Scientist: The target is the ATPase RavA-like AAA lid domain-containing protein from Bacteroidota.

Its sequence is: MLQLQAAIPGIDLQPVRAQYVELISKLRLAGVAVSDRRAVKLQRLLAASALLCQRTTVIPSDMWVLRYIWDTDEQREVIAGIVNAVVEADEQPGQHPRALGAEAPNADAILSEVQALTAQWDQAETSLAERTVIKDQLRYLHGRAQWLPNEVQRSYVQEPLDALWQKVLQA

The starting minibinder is: QPSSEERERVLEELIPIIEEFGGSGELVEDVAEILEDERIHRFLAAILEVLRDDDDDDKKIILRILEDFVEQYKRRRRRQ

The predicted pose of the binder on its target:
Amino acid sequence: MLQLQAAIPGIDLQPVRAQYVELISKLRLAGVAVSDRRAVKLQRLLAASALLCQRTTVIPSDMWVLRYIWDTDEQREVIAGIVNAVVEADEQPGQHPRALGAEAPNADAILSEVQALTAQWDQAETSLAERTVIKDQLRYLHGRAQWLPNEVQRSYVQEPLDALWQKVLQA
Amino acid sequence: QPSSEERERVLEELIPIIEEFGGSGELVEDVAEILEDERIHRFLAAILEVLRDDDDDDKKIILRILEDFVEQYKRRRRRQ
């Protein structure tokens, strides 16, 4: 009931609250000390990530900030494993670039994945379920492409991405 | 870039944290360079406002984020 929420007004954490509680429980079961006070305080880091991505809602990918709460090097990998499972399952666009790890996006890798998805989409026997997976993967790649380091790379990858989206919209 | 004063203020708040937890002068210089990226200095400014400076746990989290951002910056320079 304190007015601490006013420091980051309009950022909604409700969509991830159950996932956050579960994540904290997994950390505690793995031996990582996270007091209730600390768990409340850490929610504000998630909100900061959302704010900087110009969102008003926290998404599971914002939990990337929790990779840094370890006390020992041994905990570092355990925490990263728990956090990355949540982040990597998130298919929503608008992820913070650090959600996917320390490495920058790779234009060649994105292009290769787009070409593979295009080939799969063009197969006549591709099922409705497979097409749904392709759409989700395409949204993910579109988000990663926005964070490529220069405009030439972004434009080059964006052209095949847009071409596949046009095929998806026409089906 | 348009917030040169804000960038300098963020750096001044980060220096004591870096020094207290064993950071080098090289880390301070690297942090000054990455703060030229507007997205990075705005993110770090928001984290400093959200986390209280009196808590060692918060300071350690900030330092680890700085080290990760610097490491990514150095990797990009080496790849180019």

All structures and binding effects here are predictions, not measurements.

Binder R64, in helix 4, lies against target Y68 and W70 and hydrogen-bonds to their backbone. Would an R64N mutant lose grip on the target?

Colleague: No, its predicted grip tightens, making it the current lead. N64 keeps those contacts, while the binder shifts and brings its K60 against target W70 and D71. The shorter side chain may allow a closer fit while still satisfying the backbone.

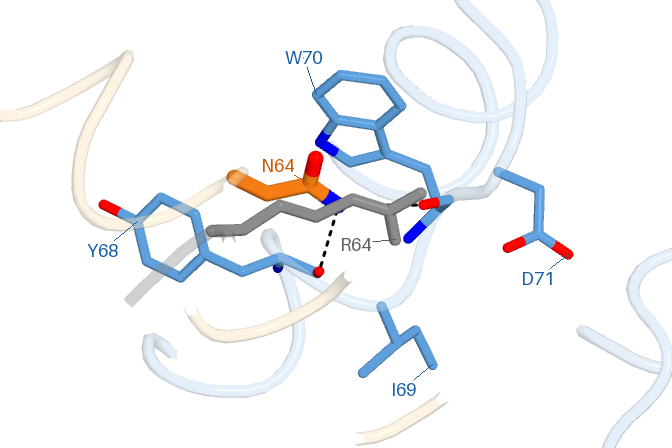
R64N beside target Y68, I69, W70 and D71, with the old side chain gray, the new one orange and target residues blue. Here and below, any dashes link polar atoms that lie close in one sampled model; the text goes by what most predictions agree on, which may be fewer bonds.

Scientist: Binder E38, in helix 3, has no stable contact with the target. Is E38V an upgrade?

Colleague: No, it is modelled as more of a sidegrade, so the current lead stands. V38 also finds no partner, which probably explains why the charge is dispensable here. The binder moves, and its A45 leaves target M1.

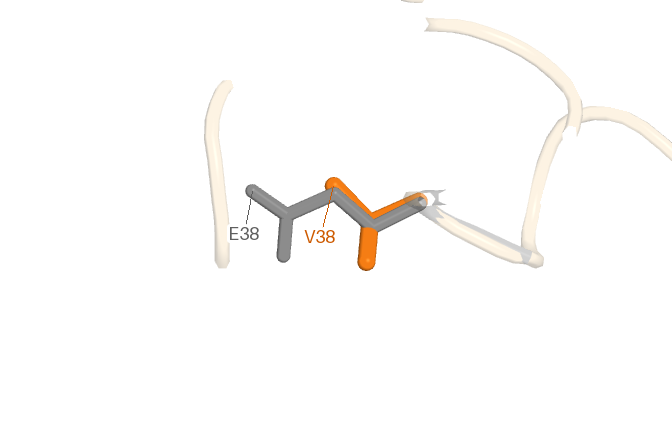
E38V, with the old binder overlaid on the new pose and no target residue near enough to draw.

Scientist: Binder F69, in helix 4, rests on target W64. Does F69Y enhance binding?

Colleague: No, predicted binding is essentially unaltered, and F69 stays. In a shifted pose, the tyrosine only grazes target W64, Y68 and R98, and binder A45 loses target M1. The added hydroxyl seems to find nothing useful to do.

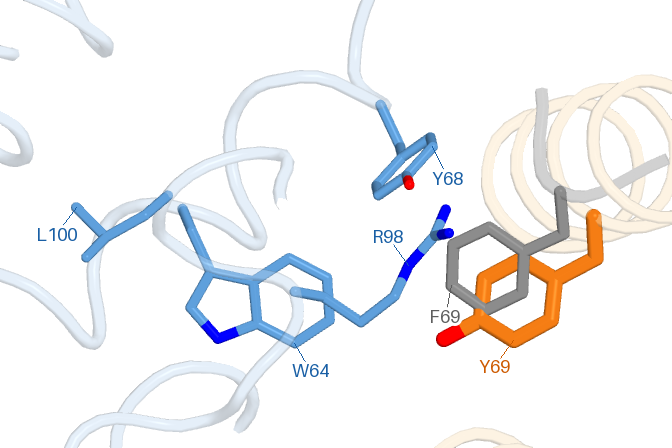
F69Y with target W64, Y68, R98 and L100.

Scientist: Binder D37 sits in a loop with no lasting target contact, while I61 in helix 4 nestles against target Y68 and I69. Would D37P/I61S lose grip?

Colleague: Yes, its computed grip loosens greatly, and the pair is dropped. The binder repositions, with S61 hydrogen-bonding to target R38 and the backbone of target Y68, and binder D57 gaining a backbone hydrogen bond with that arginine. These polar bonds may be poor compensation for isoleucine's hydrophobic packing, though proline could also strain the loop.

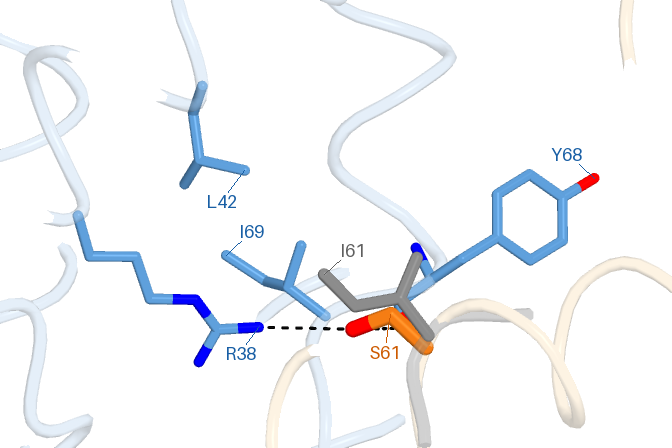
I61S with target R38, L42, Y68 and I69.

Scientist: Is D37L, at that same unengaged binder loop position, an upgrade?

Colleague: No, the prediction is a sidegrade, and it isn't kept. The pose changes and binder E49 separates from target Q5, but L37 has no steady partner, so its hydrophobic surface presumably earns nothing.

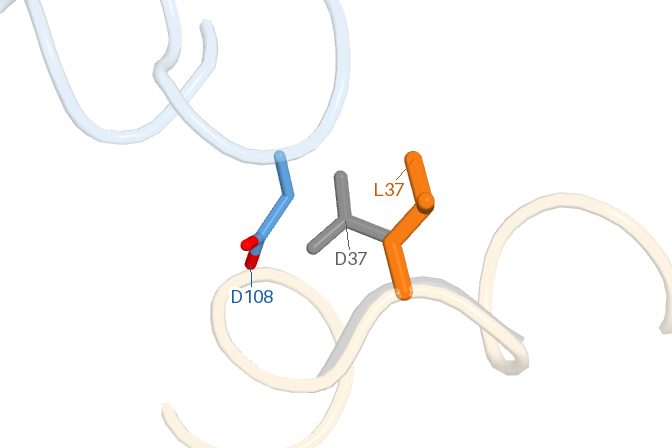
D37L near target D108, with the old binder overlaid on the new pose.

Scientist: Binder R42, in helix 3, just brushes target L52, and N64 bonds to the backbone of target Y68 and W70. Does R42M/N64L enhance binding?

Colleague: No, it sharply reduces predicted binding and is discarded. M42 only skims target L4 and L52. L64 still lies against target Y68 and W70, but the hydrogen bonds vanish, the binder shifts, and its K60 leaves target D71. The missing bonds are a plausible cause, although this pair cannot separate the two substitutions.

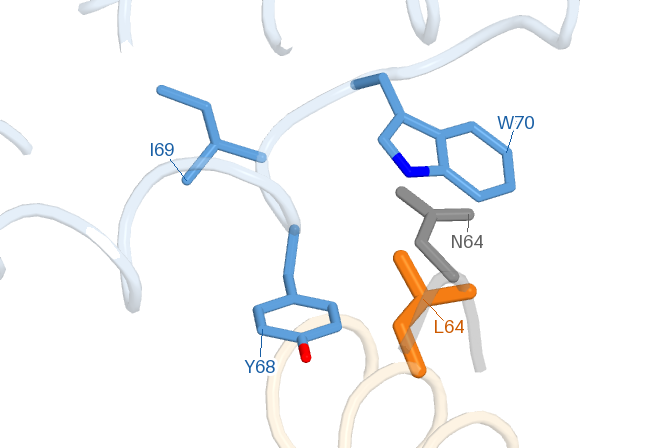
N64L, from the double mutant, with target Y68, I69 and W70.

Scientist: Binder D57, in helix 4, touches and forms a salt bridge with target R38, but also sits near the like charge of target D71. Would D57L lose grip?

Colleague: No, its grip is expected to stay about the same, so D57 remains. Leucine still leans on target R38, binder D58 picks up a salt bridge to that arginine, and binder R42 settles onto target L52. A replacement bridge and less repulsion may offset the bridge that is lost.

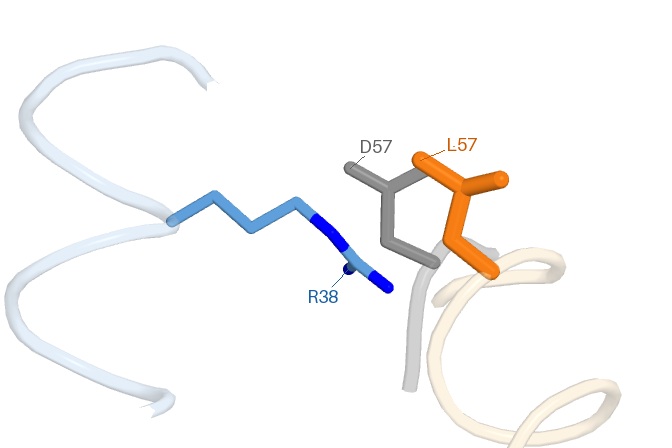
D57L with target R38.

Scientist: Returning to binder N64 and its bonds to the backbone of target Y68 and W70, is N64L alone an upgrade?

Colleague: No, it is a large predicted downgrade, so asparagine stays. Leucine keeps the packing, but its side chain cannot hydrogen-bond. As the pose shifts, binder F43 reaches target A48 and binder D68 pairs with target R98, while binder A45, L51 and D57 lose target M1, L45 and R38, respectively. This substitution suffices for a large loss. Since arginine and asparagine both bond to that backbone, the site appears to want a hydrogen-bond donor.

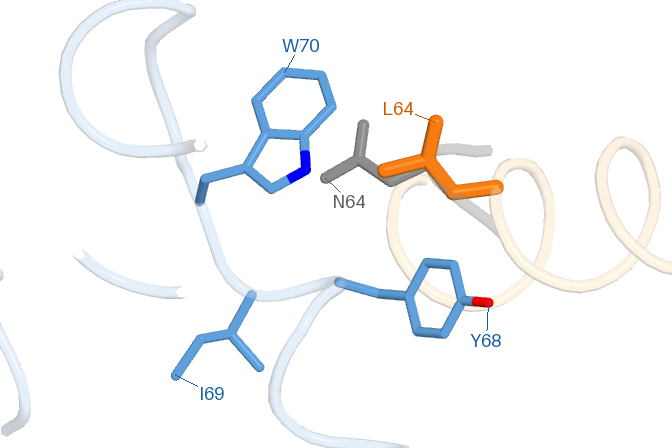
N64L alone, with target Y68, I69 and W70.

Scientist: In binder helix 3, E38 has no regular partner and R39 lies against target L100. Does E38N/R39Y enhance binding?

Colleague: No, computed binding hardly changes, and neither is adopted. Neither new residue holds a target contact, and binder A45 and E49 stop packing against target M1 and Q5. The contact with target L100 apparently contributes little.

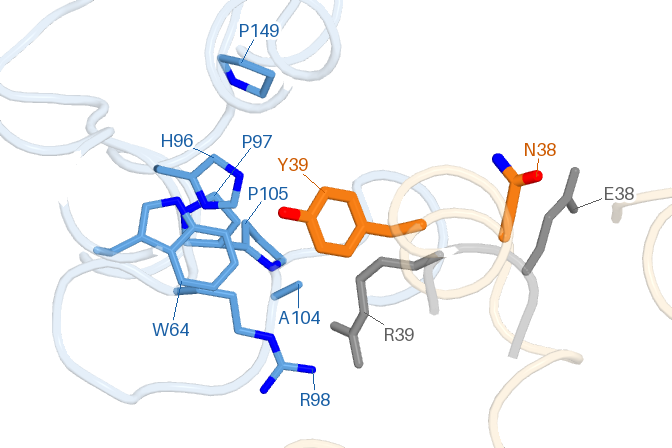
E38N/R39Y with target W64, H96, P97, R98, A104, P105 and P149.

Scientist: Binder K60, in helix 4, lies along target W70 and D71. Would K60V loosen the grip?

Colleague: No, the modelled grip is about the same, and the current lead is unchanged. Valine scarcely reaches either residue, and binder A45 and E49 lose their packing with target M1 and Q5. New links may compensate: binder R39 bonds to the backbone of target W147, and binder R79 forms a salt bridge with target E103.

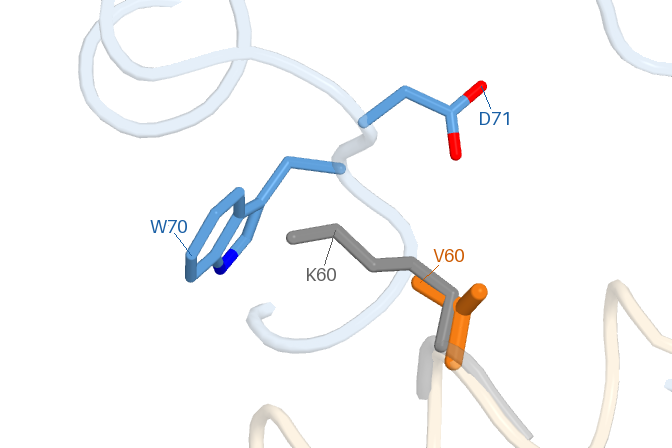
K60V with target W70 and D71.

Scientist: Binder Q1, at the chain's start, has no stable target contact, while F43 in helix 3 fits against target L52, W64 and V65. Is Q1H/F43Y an upgrade?

Colleague: No, it is predicted to be a severe downgrade and is set aside. H1 stays unengaged. Y43 keeps target L52 and W64 but trades V65 for V133 as the binder moves. Binder E49 gains contact with target L4 and a backbone hydrogen bond with Q5. A hydroxyl may be costly to bury in that hydrophobic patch, though F43Y is not isolated here.

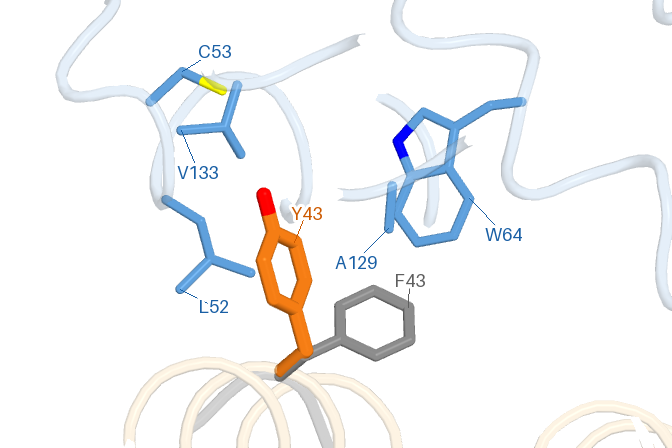
F43Y with target L52, C53, W64, A129 and V133, the old binder overlaid on the new pose.

Scientist: Also in binder helix 3, I40 has no lasting target contact, while E49 touches target M1 and Q5 and hydrogen-bonds to the latter. Does I40A/E49L enhance binding?

Colleague: No, it reduces predicted binding and isn't retained. A40 finds no partner, and L49 meets target L4 instead. In the altered pose, binder V50 loses target L45, and binder D53 loses its salt bridge to target K41. Either a bulky leucine or the removal of isoleucine's bulk could be changing how the helix sits.

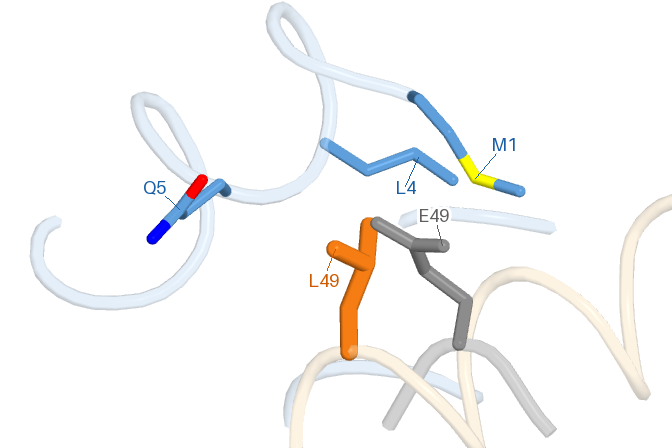
E49L with target M1, L4 and Q5.

Scientist: In binder helix 4, I61 rests on target Y68 and I69, and I65 on that same tyrosine. Would I61V/I65V lose grip?

Colleague: No, its predicted grip holds about steady, and the isoleucines stay. Both valines preserve those contacts, and binder R42 gains packing with target L52. This surface seems to accept slightly smaller side chains that remain hydrophobic.

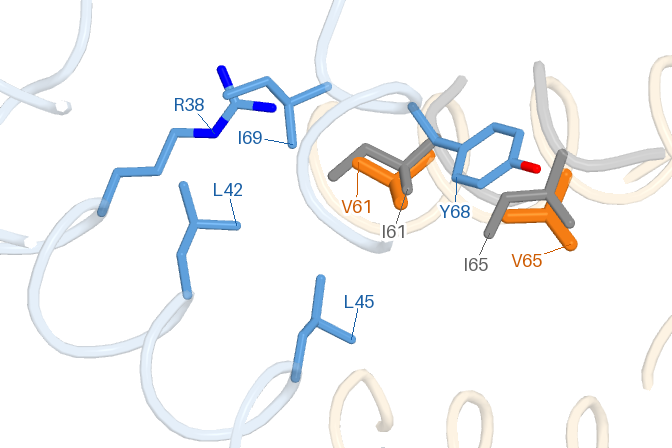
I61V/I65V with target R38, L42, L45, Y68 and I69.

Scientist: Binder K60 contacts target W70 and D71, and binder F69 contacts target W64. Is K60W/F69L an upgrade?

Colleague: No, it is a major computed downgrade and goes no further. W60 only brushes lysine's former partners, and L69 leaves target W64 and grazes R98. Binder E6 gains a hydrogen bond to the backbone of target M1. K60V and F69Y also thin these contacts without a penalty, so contact loss alone doesn't explain this. Tryptophan's bulk, the missing aromatic ring at 69, or both could be responsible.

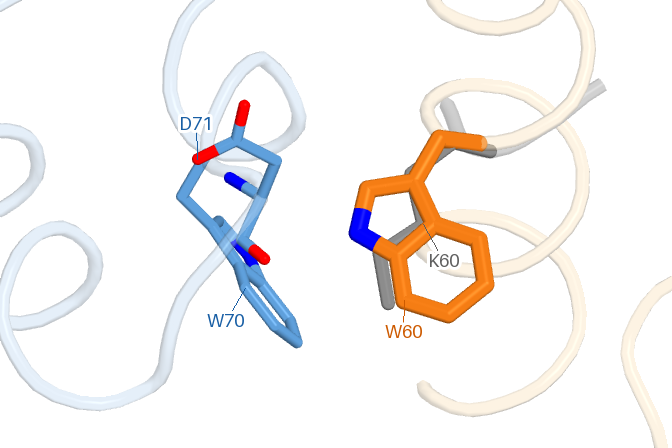
K60W with target W70 and D71.

Scientist: Binder I61 sits against target Y68 and I69, and binder E71, further along helix 4, has a salt bridge with target R76. Does I61V/E71R enhance binding?

Colleague: No, binding is expected to be much the same, so the current lead stands. Valine again keeps the packing, while R71 has no consistent target contact. That suggests the salt bridge is worth little.

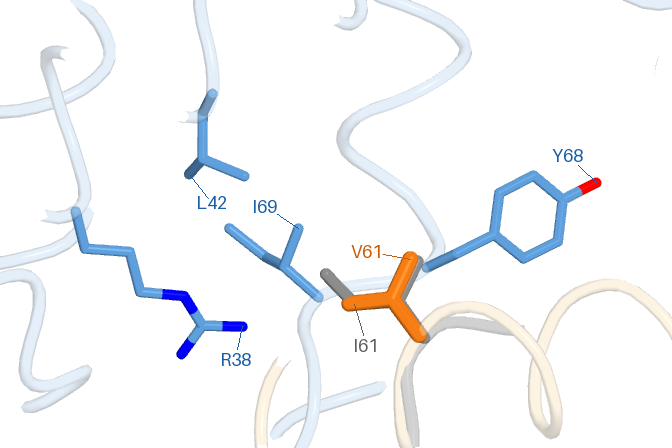
I61V with target R38, L42, Y68 and I69.

Scientist: Binder I40 still has no steady partner, and E49 touches target M1 and Q5, hydrogen-bonding to Q5. Would I40D/E49A lose grip?

Colleague: No, its predicted grip tightens, and this mutant becomes the current lead. D40 forms a salt bridge with target R98, while A49 touches target M1 and has a backbone hydrogen bond with Q5. Binder R42 gains target L52, though binder A45 and V50 lose target M1 and L45. The new charge pair may help, and small, helix-friendly alanine may fit well, but neither can be credited separately.

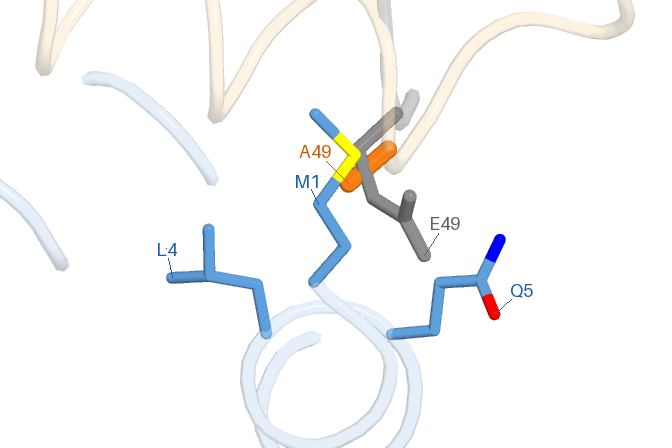
E49A with target M1, L4 and Q5.

Scientist: Binder R79, near the end of helix 4, makes no stable target contact. Is R79A an upgrade?

Colleague: No, it is a predicted sidegrade and isn't carried forward. A79 is equally unengaged, which probably explains the result. Binder R76 comes near the like charge of target R98 without evident cost.

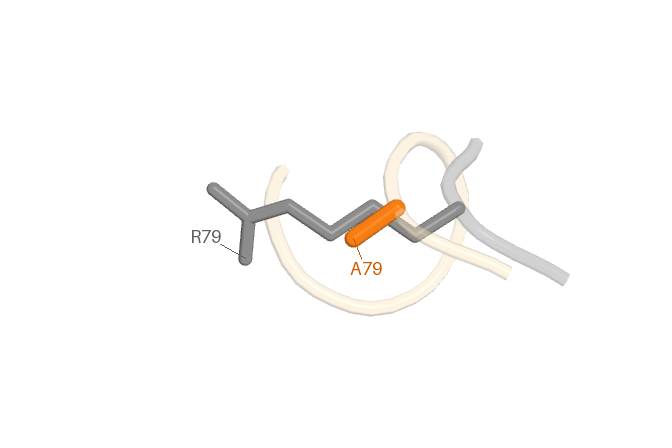
R79A, with no target residue near enough to draw.

Scientist: In the current lead, binder D57 leans on target R38 and lies near the negative charge of target D71. Does D57A enhance binding?

Colleague: No, modelled binding is about the same, and D57 stays. Alanine hardly reaches target R38, and binder A49 loses target M1. Relief from repulsion may balance the reduced packing.

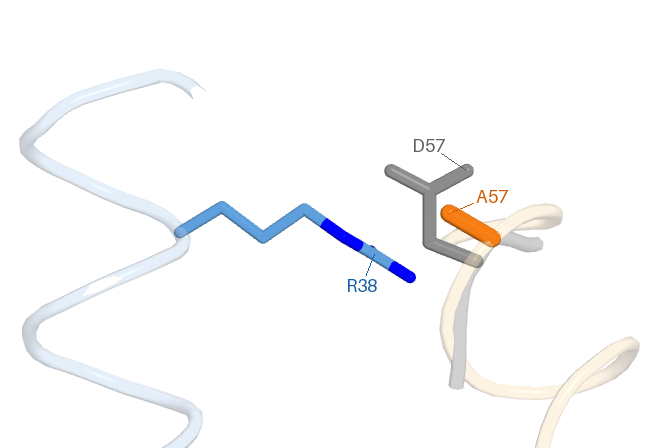
D57A with target R38.

Scientist: Which design is best overall?

Colleague: The one carrying I40D/E49A/R64N. It is predicted to bind far better than the start, with a confidently modelled interface.

Its sequence is: QPSSEERERVLEELIPIIEEFGGSGELVEDVAEILEDERDHRFLAAILAVLRDDDDDDKKIILNILEDFVEQYKRRRRRQ

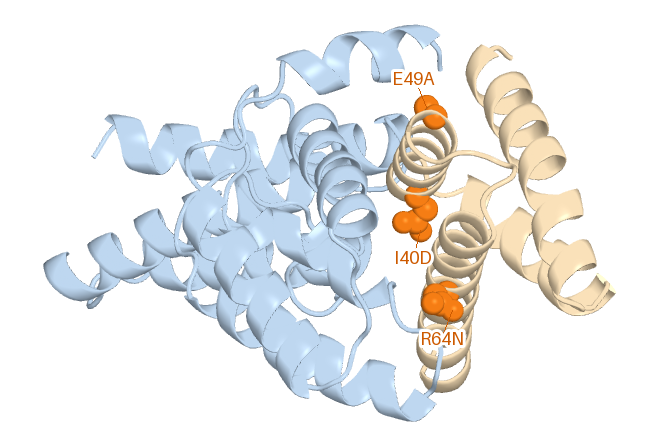
The whole final complex, with the target pale blue, the binder pale orange and the I40D/E49A/R64N side chains as orange spheres.

Scientist: What does this target want from a binder?

Colleague: The predictions favor hydrophobic packing from helices 3 and 4, bordered by specific polar contacts. Binder F43 covers target L52, W64 and V65, while binder I61 and I65 cover the patch at target Y68 and I69, where valine also serves. The clearest preference is at binder position 64, for a compact donor such as asparagine that bonds to the backbone of target Y68 and W70.

They also favor aspartate at binder position 40, facing target R98, together with alanine at binder position 49. Binder D55 and D58 pair with target K41, binder D68 and Q72 bond to target Y68 and R98, and binder V50 and L51 add packing, although no mutant tests those positions. Binder positions 37, 38, 39, 57, 71 and 79 each tolerate some change.

The predictions argue most directly against leucine at binder position 64. Less certainly, because these come in pairs, they discourage serine at 61, tyrosine at 43, alanine at 40 with leucine at 49, and tryptophan at 60 with loss of the aromatic ring at 69.